Mutating a nanobody against a bacterial YCII-related domain protein

The target is a YCII-related domain-containing protein from bacteria. The site of interest is a stretch of beta strand with neighbouring helices and loops, and the binder is a nanobody. All structures and binding effects described here come from computation, and none has been measured.

Target sequence: MKKFVVMLKDKKAGELTQELLIQHIEHLRKMNDEGKLFICGPFKDNDKAIQIILCESLGEAINLVESDPFVKEGYYATYEVSELLEANEENNWLIDIPQTKDNLT

Starting nanobody: ELQLVESGGGLVQAGGSLTVSCAASGDISSYDNLGWSRQAPGKERELVAEIKSDGSTRYADTVKGRFTISRDNAKNTLYLQMNSLKPEDTAMYYCAAEYISPGLLYKHWGQGTQVTVSG

In silico complex, binder last:
């Protein structure tokens, strides 16, 4: 399982109906029940939100985010899906991966 | 931040022609896909046309042969020429830009321009 960070941006203020919100929540519940949602929430700036999705590929992550009613109906005008290379103690904070080596001066 | 601003929408008679434009605030030549989608009242957004960085194009079956997507990279502008318009083409038309690389998707929509086909 890989982690994909979804950033939702450019919220259309005044376009959130209760029906749209409920549909979005059911989408989140479905992902969570399937073990595909690590964490999500809006930022306090009231313009952006984040979802961290657990799945096997970028293509699967894109399909999941594009199934979100907030994306389908354009409530957020912009979204970005990025694969996260998780750094932790078990992988020595990614010291030896090719990306780190390519960035070293 | 990329901004996309659509213009050129309006009221047109069935059988008529209209061109809509999408002005970008940044270099559109760096994006993998540029496209037009539309949304009629009470319906979901649907893809209308897209153009890739290599110049290849794709059209929805409902508009094939009637609509032409093009771009002018020097002006950072995307166009949709619409001919033989039908009342069914009435919708809000949205411009989009998409960038895809290994491990990343970015997509941005404009605010839309209204096209209304009467008659």
């Amino acid at each position: 399982m890989k982690k994909f960070v979804v950033m939702l941006k450019d919220k259309k203020a005044g376009e959130l109906t209760q029906e749209l919100l409920i549909q979005h929540i059911e989408h989140l519940r479905k992902m969570n029940d399937e073990g595909k949602l690590f964490i999500c929430g809006p930022f306090k700036d009231n313009d952006k939100a984040i979802q961290i999705i657990l799945c096997e590929s970028l293509g699967e992550a894109i399909n999941l985010v594009e199934s979100d009613p907030f994306v389908k109906e354009g409530y957020y005008a912009t979204y970005e899906v990025s694969e996260l290379l998780e750094a932790n103690e078990e992988n020595n904070w990614l010291i030896d991966i090719p990306q780190t080596k390519d960035n070293l001066t | 931040e990329l901004q996309l601003v659509e213009s050129g929408g309006g009221l047109v008679q069935a059988g008529g022609s209209l061109t809509v434009s999408c002005a970008a605030s940044g270099d559109i030549s760096s994006y993998d896909n540029l496209g037009w989608s539309r949304q009629a009242p009470g319906k979901e957004r649907e893809l209308v046309a897209e153009i890739k960085s290599d110049g290849s194009t794709r059209y929805a079956d409902t508009v094939k042969g009637r609509f032409t997507i093009s771009r002018d990279n020097a002006k950072n502008t995307l166009y949709l020429q619409m001919n033989s318009l039908k009342p069914e083409d009435t919708a809000m038309y949205y411009c989009a830009a998409e960038y895809i690389s290994p491990g990343l998707l970015y997509k941005h929509w404009g605010q839309g321009t209204q096209v209304t086909v009467s008659g």

Residues are numbered sequentially along each chain, without an antibody numbering scheme. In the starting model, the end of the nanobody's CDR3 loop and the adjoining Trp109 run alongside target residues Ala77 to Glu83, joined to them by backbone hydrogen bonds. Framework residues Glu1 and Glu44 form salt bridges with the target's Lys9 and Lys72, respectively. Each round makes a mutation in the reference, meaning the best design so far, which at first is the starting nanobody.

What does K107Y do, given that the binder's Lys107 lies against target Tyr79 and shares a backbone hydrogen bond with it? Predicted affinity falls sharply, and the nanobody has no reliable placement on the target. A ring might seem a natural partner for Tyr79, but lysine's flexibility or positive charge may matter more.

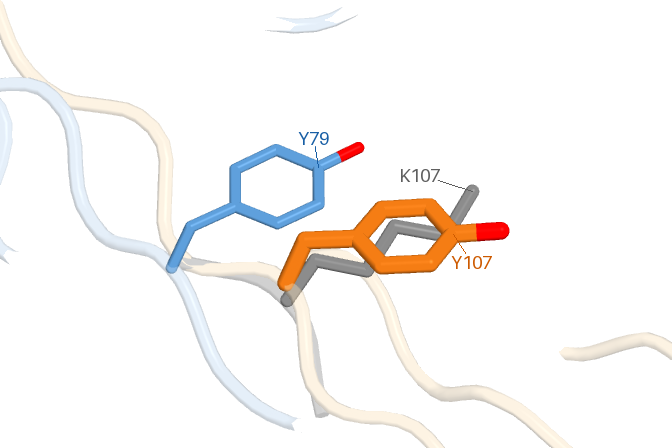
K107Y is shown beside target Tyr79, with the old side chain in gray, the new one in orange and the target in blue. Only one of the repeated predictions is pictured each time, with dashes for its possible hydrogen bonds; the text counts only contacts that most of the models share.

The binder's Leu105 touches target Ile62, Tyr79 and Val81, and its backbone hydrogen-bonds to that of Val81. How does L105H fare? Predicted affinity is about the same, so the reference stays. His105 keeps the backbone bond and the contact with Ile62. Elsewhere, binder Trp109 gains contact with target Tyr79, while binder Gly103 loses its backbone bond to target Glu83. These gains and losses may roughly cancel.

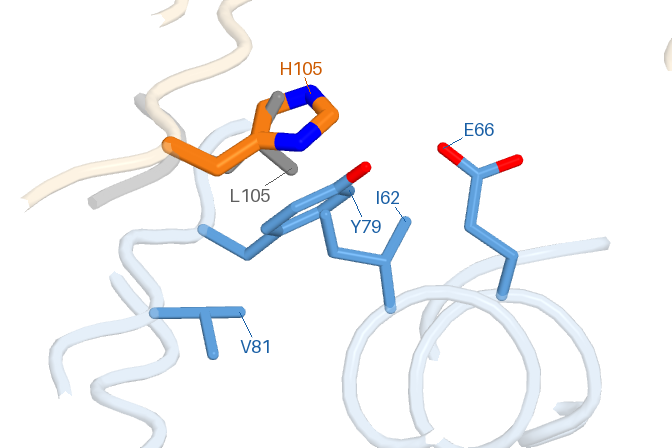
L105H is shown with target Ile62, Glu66, Tyr79 and Val81.

Asp54, in the binder's CDR2, makes no lasting contact with the target. Does removing its charge with D54N matter? Predicted affinity is essentially unchanged, and the mutation is not kept. Asn54 finds no steady partner either, as befits a position outside the interface.

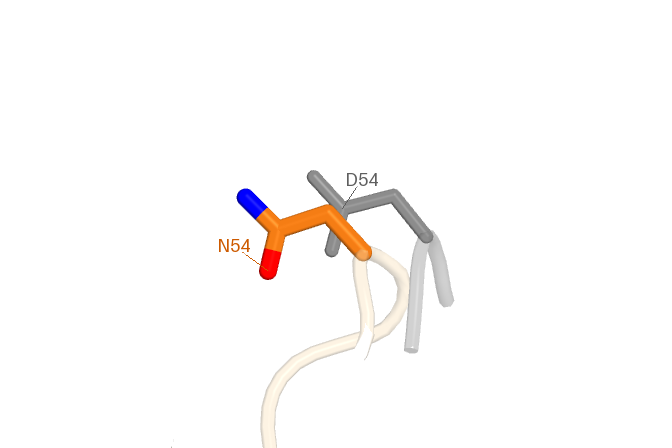
D54N is shown, with no target residue near enough to draw.

What if L105S puts a small polar side chain where the binder's leucine meets target Ile62, Tyr79 and Val81? The mutation is predicted to diminish binding greatly, and no dependable bound arrangement emerges. Serine is probably too short to cover this hydrophobic patch.

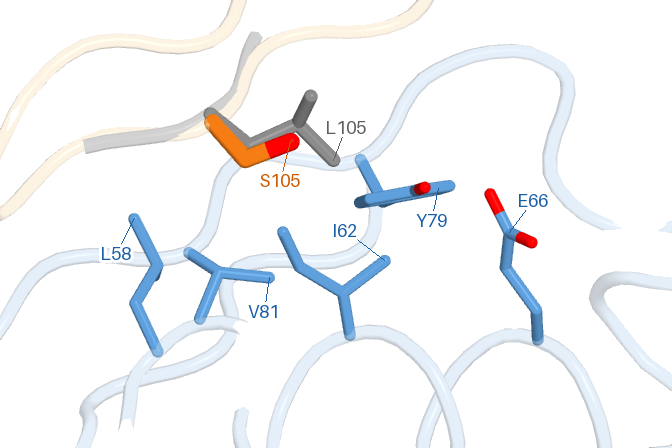
L105S appears among target Leu58, Ile62, Glu66, Tyr79 and Val81.

The same leucine also pairs with the backbone of target Val81, so what follows from L105P? Predicted affinity is far lower, and the geometry of the complex becomes uncertain. Proline lacks a backbone amide hydrogen and restricts the chain's shape, both of which plausibly interfere with strand pairing.

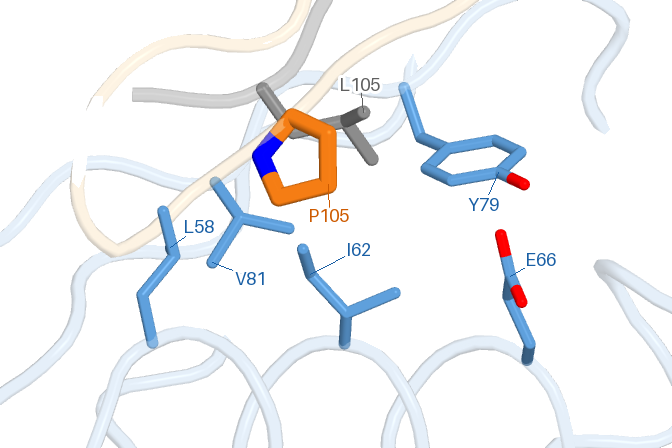
L105P is laid onto the reference pose near target Leu58, Ile62, Glu66, Tyr79 and Val81.

Ser101, earlier in CDR3, only grazes target Leu58. What happens when S101G removes its side chain? Predicted affinity holds about level, and the reference keeps its serine. Gly101 still brushes Leu58, while binder Glu1 and Glu98 come near the like charges of target Asp10 and Glu66, respectively. The serine side chain appears to contribute little.

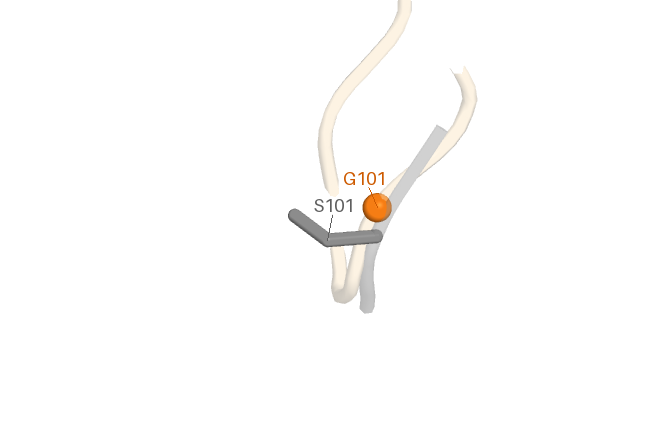
S101G is shown, with no target residue within drawing distance.

How does K107L compare, placing an uncharged aliphatic side chain where the binder's lysine rests on target Tyr79? It is expected to reduce affinity, though less severely than tyrosine. The variant cannot be placed with confidence, so its contacts are unknown, but hydrophobic character alone seems not to replace what lysine offers.

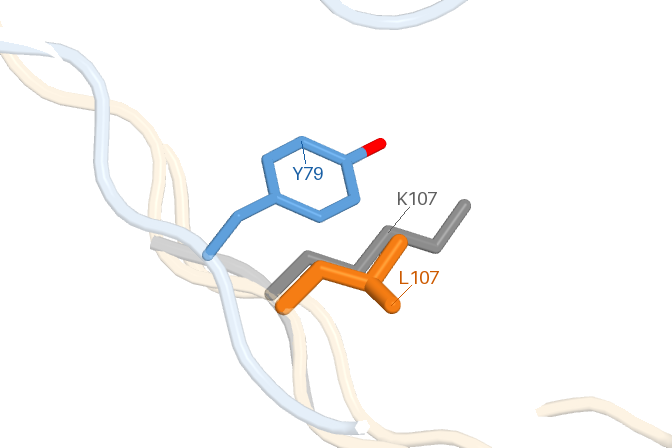
K107L is shown next to target Tyr79.

What comes of L105D, which brings a carboxylate to the leucine's place against target Ile62, Tyr79 and Val81? Predicted affinity falls steeply, leaving no well-defined complex. Aspartate is short, and stripping water from its charge to fit it against a nonpolar surface is likely to be costly.

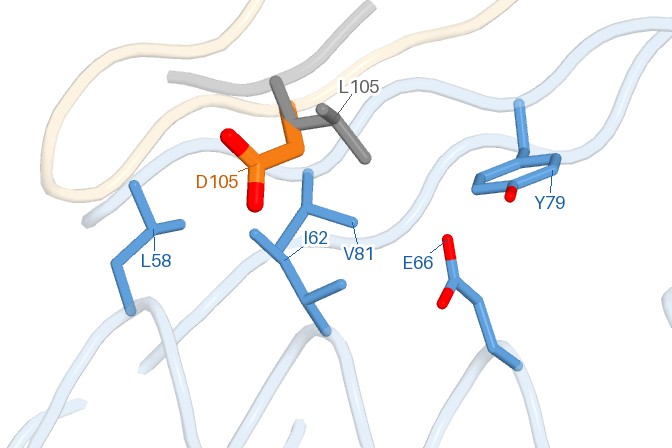
L105D is overlaid on the reference pose with target Leu58, Ile62, Glu66, Tyr79 and Val81.

The binder's Gly103 makes a backbone hydrogen bond with target Glu83. What does G103K do by adding a positive side chain near that acidic residue? Predicted affinity is much lower, and the binding mode is unresolved. Glycine may permit a backbone turn or close approach that lysine cannot manage, although a single substitution cannot establish the cause.

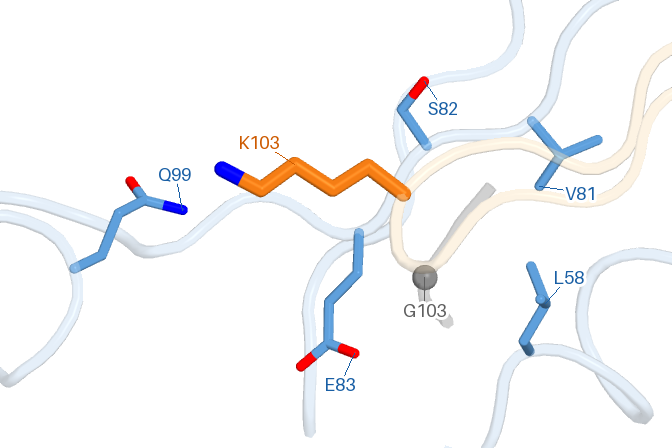
G103K is laid onto the reference pose beside target Leu58, Val81, Ser82, Glu83 and Gln99.

How does L105I fare, exchanging the leucine that touches target Ile62, Tyr79 and Val81 for its isomer? It is expected to reduce affinity greatly, and it yields no trustworthy placement. Size and hydrophobicity hardly change, so shape is the likely cause: isoleucine branches right next to the backbone, whereas leucine and the tolerated histidine branch one carbon farther out.

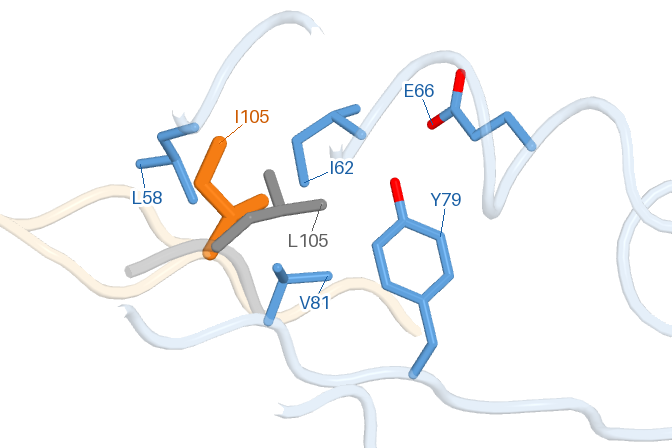
L105I is shown with target Leu58, Ile62, Glu66, Tyr79 and Val81.

The binder's Lys107 meets target Tyr79 through both backbone and side chain. What if K107N keeps the position polar but shortens it? Predicted affinity falls a long way, and the nanobody's position is left in doubt. Asparagine has neither lysine's long hydrocarbon stem nor its charge, and either loss could be responsible.

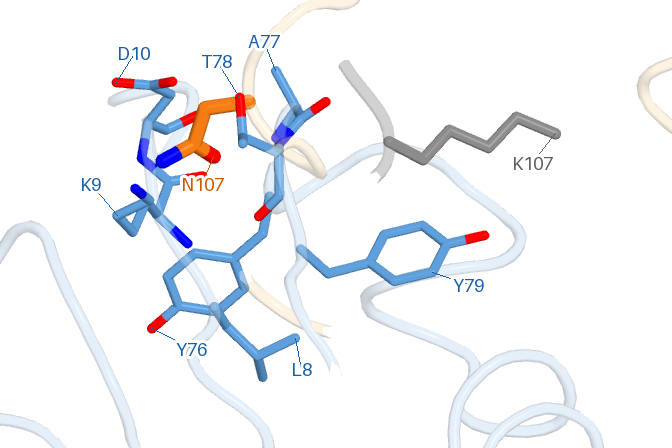
K107N is overlaid on the reference pose near target Leu8 to Asp10 and Tyr76 to Tyr79.

Glutamate reaches farther than aspartate, so what does L105E do where the leucine contacts target Ile62, Tyr79 and Val81? It too is predicted to diminish binding severely, with no settled pose to inspect. Extra length apparently does not offset a negative charge on this patch, and nearby target Glu66 may add repulsion.

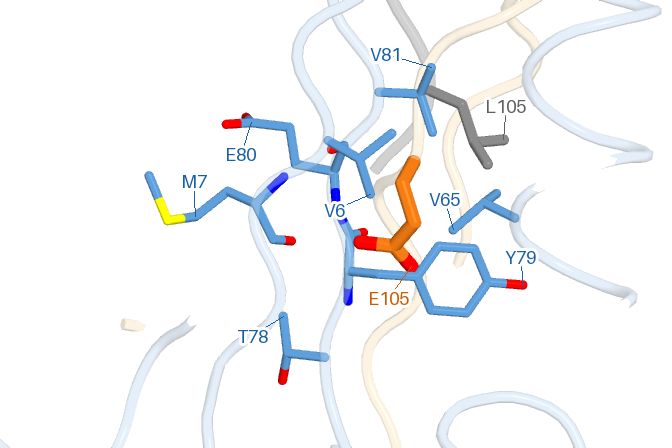
L105E is laid onto the reference pose with target Val6, Met7, Val65 and Thr78 to Val81.

What happens when K107S leaves only a small hydroxyl-bearing side chain where lysine lies along target Tyr79? Predicted affinity is far lower, and the complex cannot be modelled reliably. Serine could in principle make the same backbone bond, which suggests that the lysine side chain itself matters. The starting nanobody remains the reference.

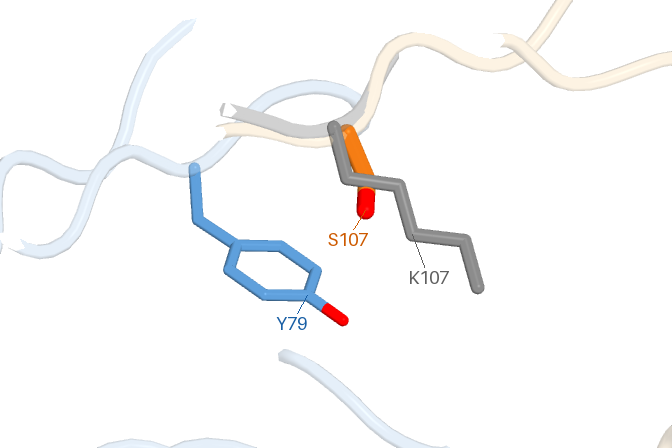
K107S is superimposed on the reference pose beside target Tyr79.

The binder's Tyr106 sits against target Thr78. What is the effect of trading its ring for a long, positive side chain with Y106R? Predicted affinity rises, and this variant becomes the reference. Arg106 lies against target Glu80 and forms a salt bridge with it. Binder His108 loses its hydrogen bond to target Thr78, and binder Glu98 comes near the like charge of target Glu66, but the new charge pair probably outweighs these costs.

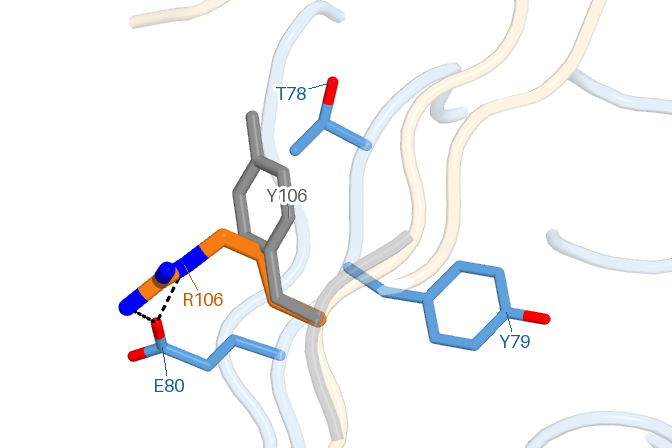
Y106R is shown with target Thr78, Tyr79 and Glu80.

With Arg106 in place, what does L105F do to the leucine's fit against target Ile62, Tyr79 and Val81? It is predicted to boost binding, making L105F/Y106R the reference. Phe105 touches the same residues and keeps the backbone bond to Val81. Since the partners are unchanged, the gain may come from covering them more fully with a larger nonpolar side chain that, like leucine and histidine, does not branch beside the backbone.

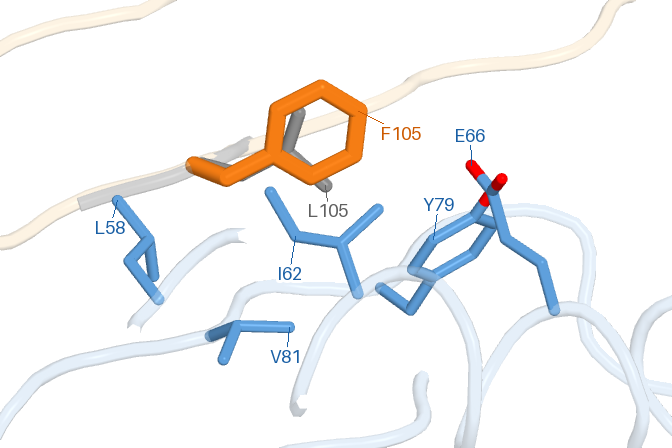
L105F appears among target Leu58, Ile62, Glu66, Tyr79 and Val81.

Next door, the binder's Leu104 contacts target Glu80 in the current reference. How does L104F fare? Predicted affinity is higher, and the mutation joins the reference. Phe104 lies across target Glu80 and Ser82, regaining a Ser82 contact that leucine makes in the starting model. Binder Ile100 also settles against target Leu58, while binder Glu1 approaches the like charge of Glu80. The broader ring may seat the loop more snugly.

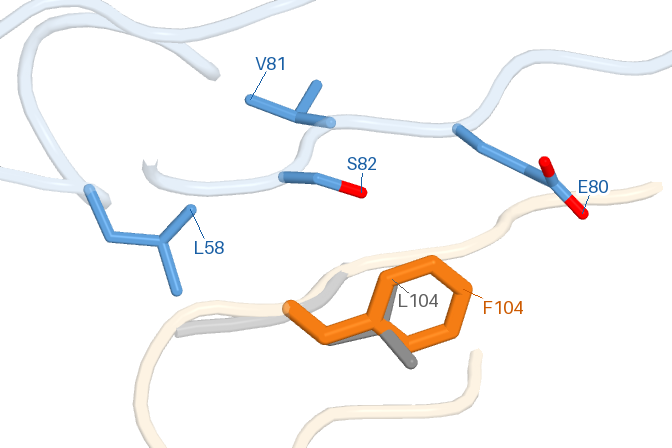
L104F is shown with target Leu58, Glu80, Val81 and Ser82.

In this reference, Lys107 still rests on target Tyr79 and bonds to its backbone. What does K107F do? Predicted affinity falls, so lysine stays. Phe107 keeps both the backbone bond and the packing against Tyr79, so the contacts do not explain the loss. Every replacement tried here removes a positive charge, which may be useful near target Glu66, although no salt bridge between them is modelled.

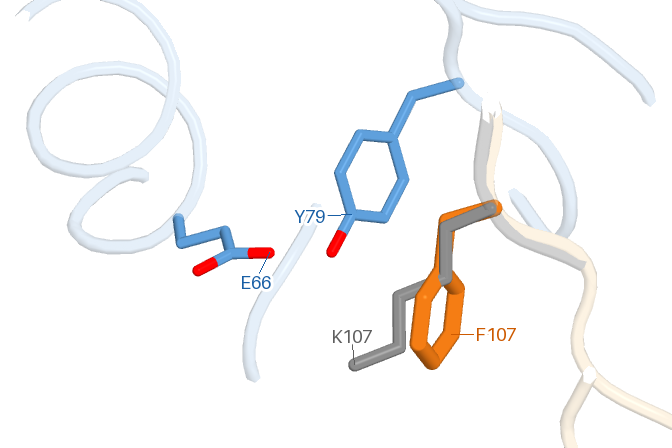
K107F is shown beside target Glu66 and Tyr79.

The best design overall is L104F/L105F/Y106R, with a predicted affinity far higher than that of the starting nanobody and a confidently modelled interface.

Final nanobody: ELQLVESGGGLVQAGGSLTVSCAASGDISSYDNLGWSRQAPGKERELVAEIKSDGSTRYADTVKGRFTISRDNAKNTLYLQMNSLKPEDTAMYYCAAEYISPGFFRKHWGQGTQVTVSG

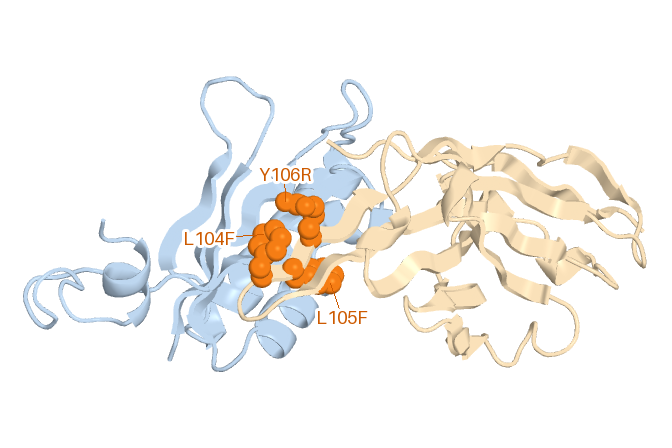
The whole final complex is shown with the target in pale blue, the binder in pale orange and the side chains of L104F/L105F/Y106R as orange spheres.

What, then, does this target want from a binder? The predictions favor a segment that pairs with its strand, with backbone bonds from binder Gly103, Phe105, Lys107 and Trp109 to target Glu83, Val81, Tyr79 and Ala77, respectively. In the final model, binder His108 and Gln39 also hydrogen-bond to target Thr78 and Glu73, and the framework salt bridges persist, though no round tests these directly.

Among the side chains tried, the predictions favor phenylalanine at binder position 105, over the hydrophobic patch of target Ile62, Tyr79 and Val81, and at 104, across target Glu80 and Ser82. They favor arginine at 106 to pair with Glu80, with glycine kept at 103 and lysine at 107, and are indifferent to the mutations tried at 54 and 101. They weigh against lysine at 103, against uncharged replacements at 107, and against a small polar residue, an acid, proline or beta-branched isoleucine at 105.